# Side-chain recognition between a minibinder and curlin

The target was curlin from *Pararhodobacter marinus*, possibly a single domain of the protein: MIAFPKAALLAAALAMPASLPLASPAEASGGISINIAPSNAREARLLRLGLAAYALHQDIETNGHVTQQGAHNAAGIAQGATDQAIIHQDGTGHTGTVSQTGGHNAYGLFQFGQNTTSHVSQTGGQTGLTVQFGW

The starting design was an 80-residue minibinder: DENLEKALKKAFKFLKIIVETTGDLSEDEYLPATVTFSDGTEKPYKMSLFKSKKKKRYYVLKMISESNGETFTIEFEKEN

Predicted structure:
């Protein structure tokens, strides 16, 4: 018996690295990141109040909170006493960090699906929201 | 874009809590939103999330592309 296409099967499996076109069907990971950054003080206050209301609704009593649902999710928050950070990961293989310096920052990072990655840095008085979906 | 619509539907299950507890933006109030796709492309949008005036138990997410004015509107039902 002659195993004629063994090298082709192995090459196909190994040839699916990150260098392939992003539009590869069904076998490629992909994602969408939606980043909301306020453009003025009113928008920043509304988003900050919204994040505080979300924390209250979820019974979150700390200024930094990580919620992880699923497997192989990693998260980290580095913040000061006047900062607020919420990380929510639902799914598999997410990595998310929020680093807050300079005080009075607020951030929400929400990751869904598979294999999203986000590293957020704030340097004082900043507010933002990121929602990611990976597949 | 079908993938953007799927992503927005999943995202706004969580963001409706913010609207329910803080009050909604008016239909004419927008937040800037940048959508980054997996190929690294960034597209600017503006976003509004508000209670539907026609369907009392629905929220409306409206996304308008800043580059070409294309509009996505998604309705989702308020959960008890």

The site comprised a target strand (Gly30 to Ala37), a helical stretch (Arg42 to Gln58) and a hydrophobic strand surface including Phe112, Val131, Phe133 and Trp135. The binder paired its first strand with the target strand and laid its first helix across the other two features.

All structures and changes in binding described here were computed, and none was measured. Each trial introduced mutations into the binder and was compared with the reference, the best design up to that point.

## The first helix and the paired strand

In trial 1, p.Ala7Gly/p.Phe14Tyr/p.Glu29Met/p.Leu31Val was predicted to be deleterious. In the reference, Ala7 had rested on target Phe133, Phe14 on His88 and Phe112, and Leu31 on Ile36 and Glu43, while Glu29 formed a salt bridge with target Arg42. The variant could not be placed reliably. Methionine cannot form that bridge and glycine tends to destabilize helices, but no single cause was isolated.

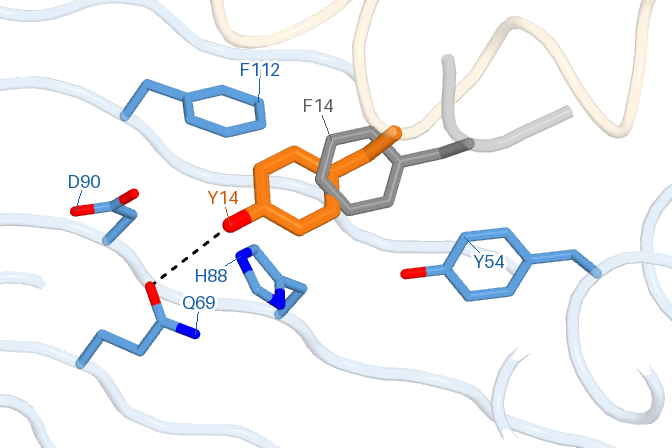
The p.Phe14Tyr site near target Tyr54, His88 and Phe112, with the old side chain gray, the new one orange and target residues blue. Dashes in these pictures mark polar contacts in a single prediction; the text counts only contacts that most of the models share.

Trial 2, p.Ala7Tyr/p.Tyr30Arg/p.Leu31Ala/p.Pro32Ser, was also predicted to be deleterious, and its binding mode was uncertain. Binder Pro32 had lain against target Pro38 and shared a backbone hydrogen bond with Ala37, whereas Tyr30 only grazed target Glu43. Crowding by the new tyrosine near target Phe133, or loss of the leucine's cover over Ile36, may have contributed.

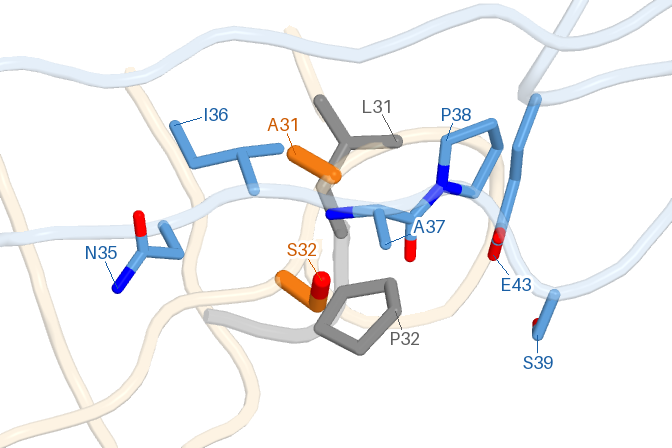
The mutations p.Leu31Ala/p.Pro32Ser overlaid on the reference pose, near target Ile36, Ala37, Pro38 and Glu43.

For p.Phe37Ile/p.Ser38Asn, in trial 3, the prediction was again deleterious. Binder Phe37 had covered target Ile32, and Ser38 had fitted against Gly30 and Gly31, with a backbone hydrogen bond to the latter. No dependable pose emerged, so the importance of the ring and of the small serine could not be separated.

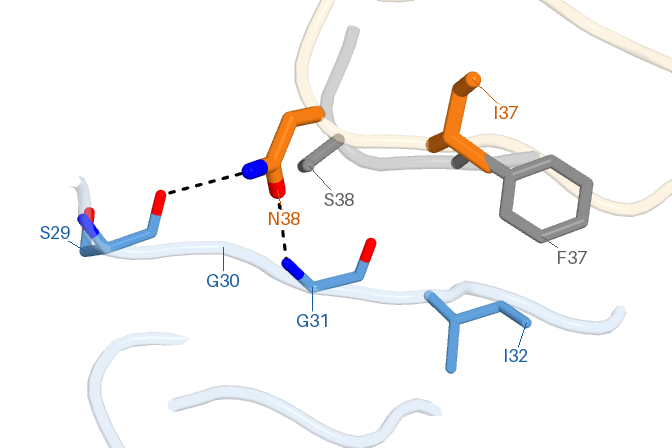
The mutations p.Phe37Ile/p.Ser38Asn beside target Gly30, Gly31 and Ile32.

Trial 4 introduced p.Ala33His/p.Thr36Trp, which was predicted to be strongly deleterious. Binder Ala33 had lightly touched target Ile34 to Ile36, and the Thr36 backbone had bonded to target Ser33. The added bulk may have obstructed strand pairing, although the complex was too uncertain to show this.

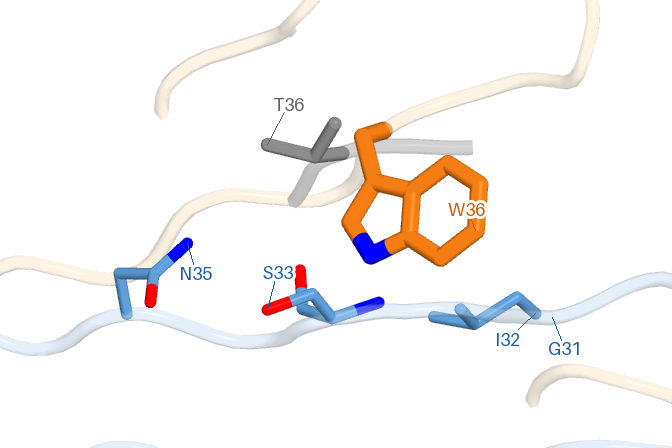
The p.Thr36Trp mutation overlaid on the reference pose, near target Ser33 and Asn35.

## Contacts with the target helix and strand

In trial 5, p.Ile17Ser/p.Ile18Met was predicted to be beneficial and became the reference. Both isoleucines had contacted target Tyr54. Their replacements gave up that contact, Ser17 retaining target His57 and Met18 retaining Gly50. The contacts did not explain the gain, though removing two rigid, β-branched side chains may have eased the fit between helices.

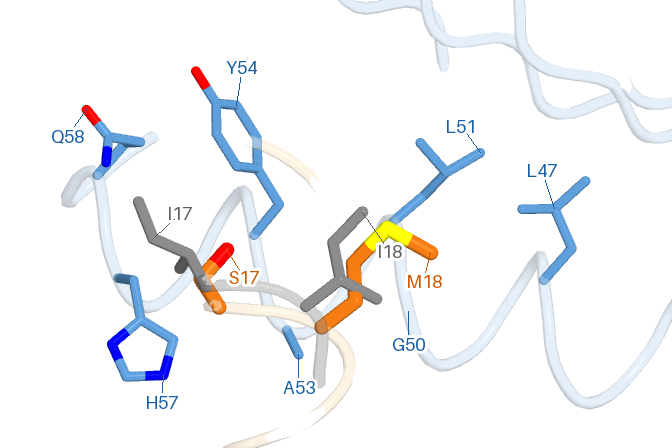
The mutations p.Ile17Ser/p.Ile18Met facing target Gly50, Tyr54 and His57.

A deleterious effect was predicted for p.Pro32Ile/p.Ser38His in trial 6. Binder Pro32 had only brushed the target in the current reference, and Ile32 made a backbone hydrogen bond with target Ala37. His38 kept the bond to target Gly31 but no longer nestled against it, and binder Phe14 lost target His88. The extra hydrogen bond thus did not ensure a better design.

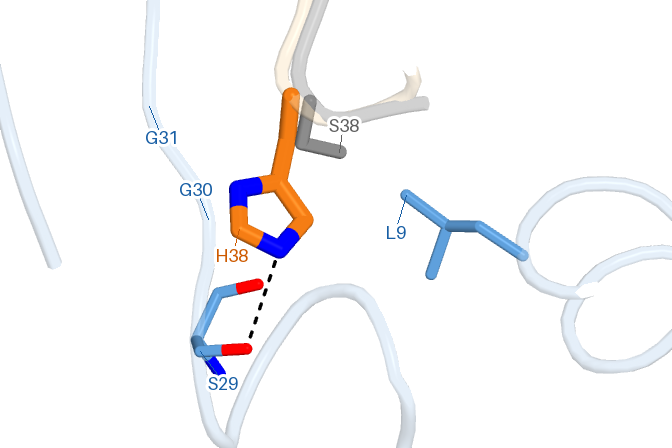
The p.Ser38His mutation near target Gly30 and Gly31, with the old binder overlaid on the new pose.

Trial 7 tested p.Phe14Leu/p.Thr36Glu, predicted to be deleterious. Binder Phe14 had reached target Tyr54, His88, Phe110 and Phe112; leucine reached only Tyr54 and Phe112, and the binder shifted. Glu36 preserved the backbone bond to target Ser33, so poorer filling of the aromatic pocket was a plausible, if unisolated, cause.

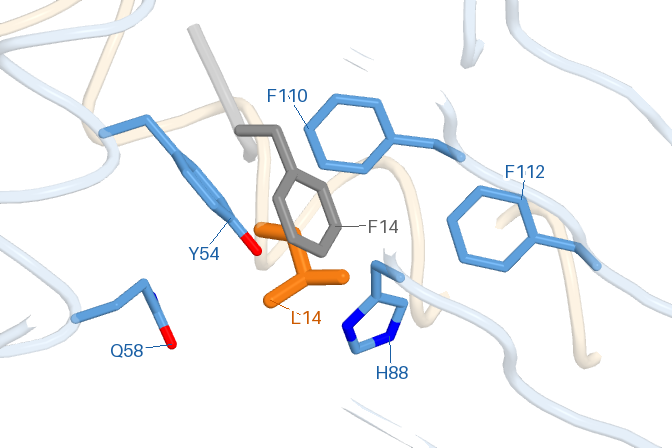
The p.Phe14Leu mutation among target Tyr54, His88, Phe110 and Phe112.

The pair p.Ala7Val/p.Ser17Val, in trial 8, was likewise predicted to be deleterious. Val7 added target Phe112 to its Phe133 contact, and Val17 added Ala53 to His57. However, the binder moved, separating its Asn3, Leu8 and Phe37 from target Trp135, Ile34 and Ile32, respectively. Local bulk appeared to gain contacts at the expense of the overall fit.

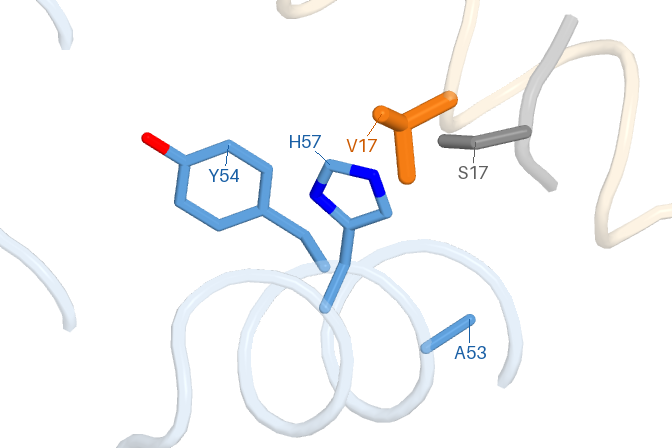
The p.Ser17Val mutation beside target Ala53, Tyr54 and His57.

## The strand end and a binder loop

Trial 9 made the single mutation p.Phe37Tyr, which was predicted to be beneficial and was carried forward. Tyrosine lay on target Ile32 just as phenylalanine had. Its hydroxyl may have suited a partly exposed position, but no new contact accounted for the improvement.

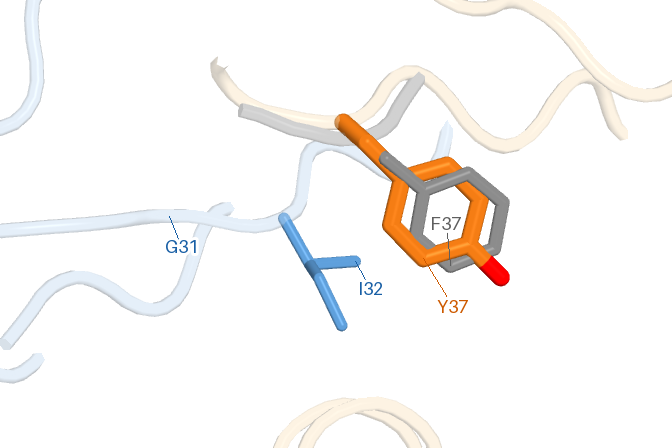
The p.Phe37Tyr mutation next to target Gly31 and Ile32.

In trial 10, p.Lys54Asp was predicted to be neutral and was not kept. Neither side chain made a lasting target contact, consistent with a loop indifferent to this charge reversal.

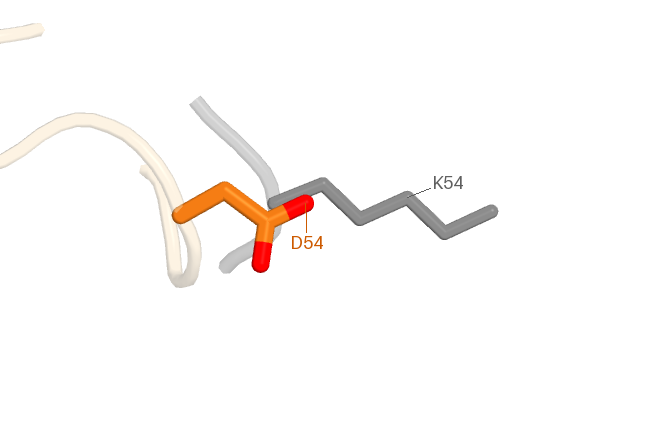
The p.Lys54Asp mutation, with no target residue near enough to draw.

## The two ends of the first helix

For trial 11, p.Thr21Ala/p.Thr22Asn was predicted to be strongly beneficial, giving a new reference. Binder residue 21 exchanged target Ala53 for Leu49. Asn22 kept the threonine's contact with target Leu46, added Leu49 and hydrogen-bonded to the Leu46 backbone. Binder Phe14, Ser17 and Val35 gained target Gly50, Tyr54 and Ile32, respectively, while Lys10 lost Phe133. A smaller side chain beside a polar anchor probably let the helices settle together, though neither mutation was tested alone.

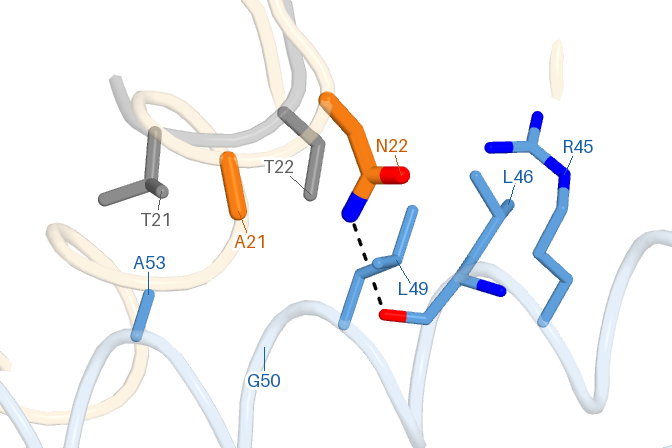
The mutations p.Thr21Ala/p.Thr22Asn near target Leu46, Leu49 and Ala53.

Trial 12 combined p.Asn3Pro/p.Leu4Ile/p.Leu15Phe/p.Glu29Asp, a set predicted to be beneficial and adopted as the reference. Pro3 added target Ile32 to the Trp135 contact, while Ile4 kept Ile32 but lost Ile34. Phe15 reached target Leu129, where leucine had made no stable contact, and Asp29 preserved the Arg42 salt bridge. Binder Ala11 and Leu31 gained target Phe112 and Ile36, whereas Val35 and Ser38 lost packing against Ile32 and Gly31. Broader hydrophobic coverage may have outweighed these losses.

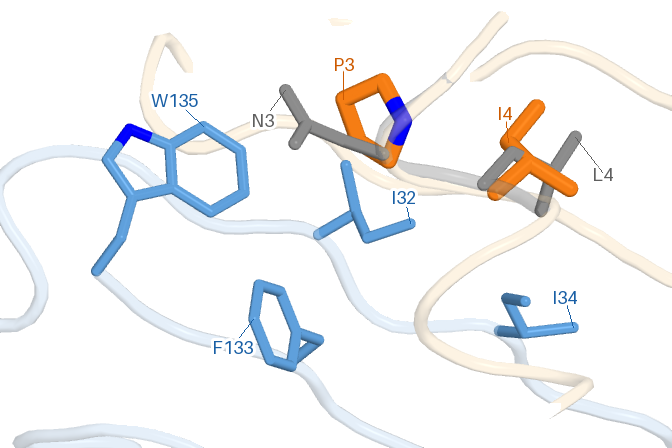
The mutations p.Asn3Pro/p.Leu4Ile near target Ile32, Ile34 and Trp135.

## The binder's loops and sheet, and the helix pairing

A neutral result was predicted for p.Phe76Gln in trial 13, leaving the reference unchanged. This position in the binder's fourth strand did not engage the target with either residue.

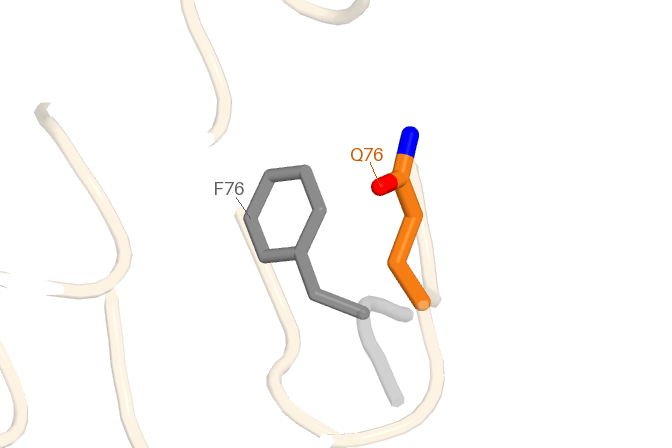
The p.Phe76Gln mutation, with no target residue within drawing range.

In trial 14, p.Asn22Met/p.Ala33Asp was predicted to be strongly deleterious, and no reliable pose was found. The methionine side chain could not reproduce asparagine's hydrogen bond to target Leu46, and aspartate brought charge close to target Ile34 and Ile36. Either could have been responsible, though both replacements of binder Ala33 had now accompanied large predicted losses.

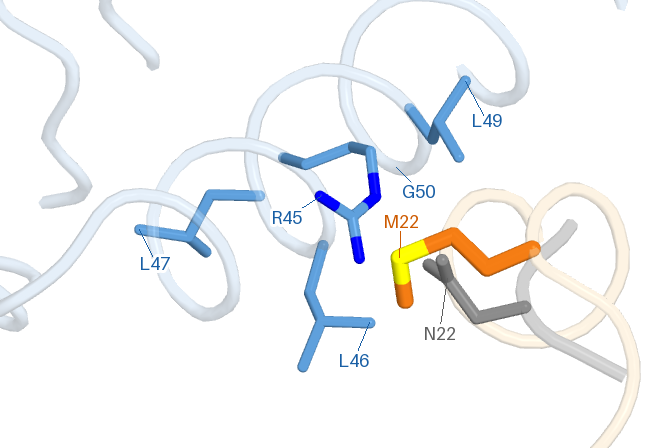
The p.Asn22Met mutation overlaid on the reference pose, near target Leu46 and Leu49.

Trial 15, p.Lys53Pro, was predicted to be neutral and was not retained. The loop position stayed clear of the target, and a contact gained between binder Pro32 and target Pro38 brought no evident advantage.

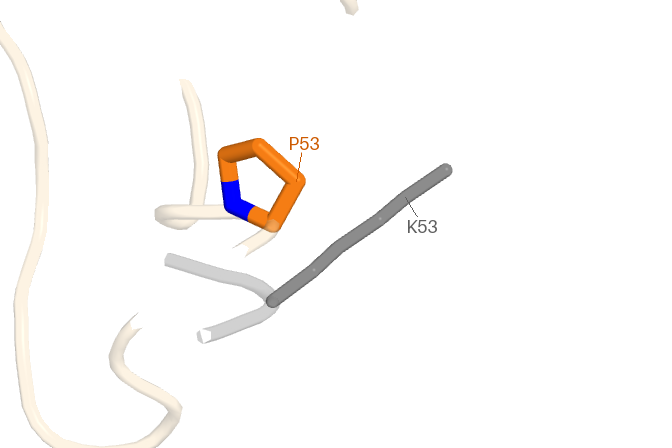
The p.Lys53Pro mutation, too far from the target for any of its residues to appear.

The prediction for p.Tyr30Glu/p.Thr41Ser in trial 16 was also neutral, so the reference stood. Binder residue 30 only skimmed target Glu43 before and after, and residue 41 had no persistent partner.

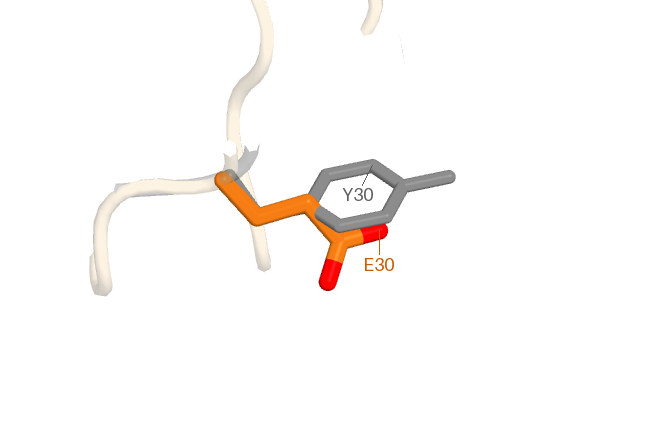
The p.Tyr30Glu mutation, with no target residue close enough to show.

Trial 17 brought p.Ser17Trp/p.Leu31Val/p.Thr36Ile/p.Met63Val, predicted to be deleterious. Trp17 still contacted target Ala53, Tyr54 and His57, but lacked the hydrogen bond that serine by then made to His57. Val31 lost target Ile36, Val63 lost a faint contact with Ile34, and binder Ile36 kept the backbone bond to Ser33. Binder Phe14 and Pro32 gained target Leu47 and Ser39, but Ala11, Phe15 and Met47 lost Phe112, Leu129 and Ile36. The cost was probably spread over several sites.

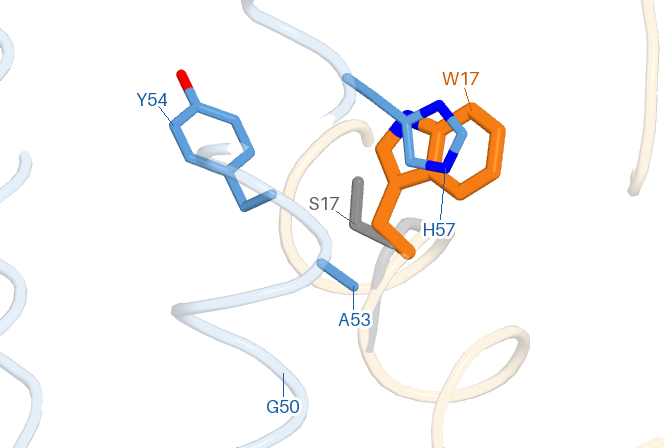
The p.Ser17Trp mutation facing target Ala53, Tyr54 and His57.

In trial 18, p.Tyr30Glu/p.Leu61Val was predicted to be neutral and was not adopted. Binder residue 30 again only grazed target Glu43, and residue 61 remained out of contact. Binder Phe15 lost target Leu129, suggesting that this contact was not essential.

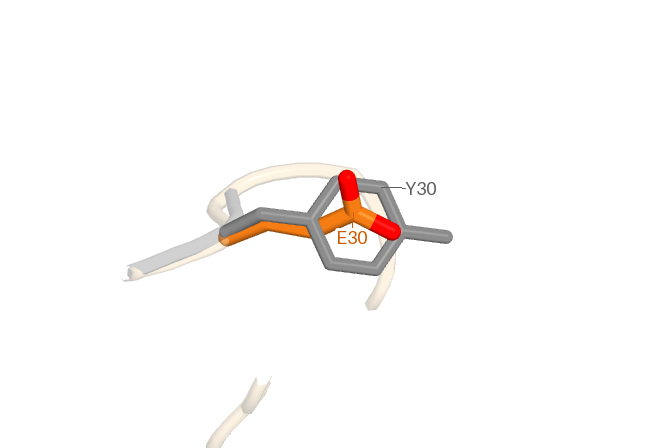
The p.Tyr30Glu mutation, again with no target residue near enough to draw.

## The assembled interface

The best design came from trial 12 and included the mutations of trials 5, 9 and 11. It was predicted to be far better than the start, with a confidently modelled interface.

Its sequence was: DEPIEKALKKAFKFFKSMVEANGDLSEDDYLPATVTYSDGTEKPYKMSLFKSKKKKRYYVLKMISESNGETFTIEFEKEN

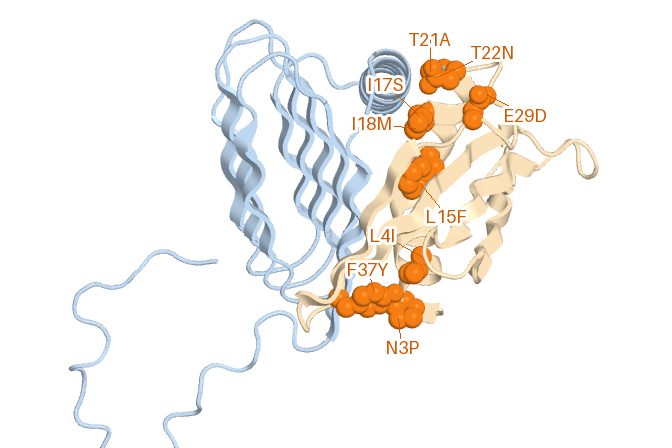
The final complex, with the target pale blue, the binder pale orange and side chains that differ from the start as orange spheres.

The predictions favored a binder strand paired with target Gly31, Ser33 and Asn35, with small residues at binder positions 33 and 38. Nonpolar cover of the target strand came from binder Leu31 and Met47 over Ile36, Pro3 and Ile4 over Ile32, and Tyr37 also over Ile32, where it was preferred to phenylalanine.

Along the binder helix, the favored pattern was a large aromatic at position 14, reaching target Tyr54 and Phe110, with small residues at 7, 17 and 21. Ser17 bonded to target His57, flexible Met18 lay over Gly50, and Asn22 anchored the Leu46 backbone. An acidic residue at binder position 29 met target Arg42.

The predictions disfavored variants that added bulk at binder positions 7, 17, 33 or 38, shortened Phe14 or Leu31, or removed the polar anchors, although these changes were always tested in combination. Mutations away from the interface made little predicted difference.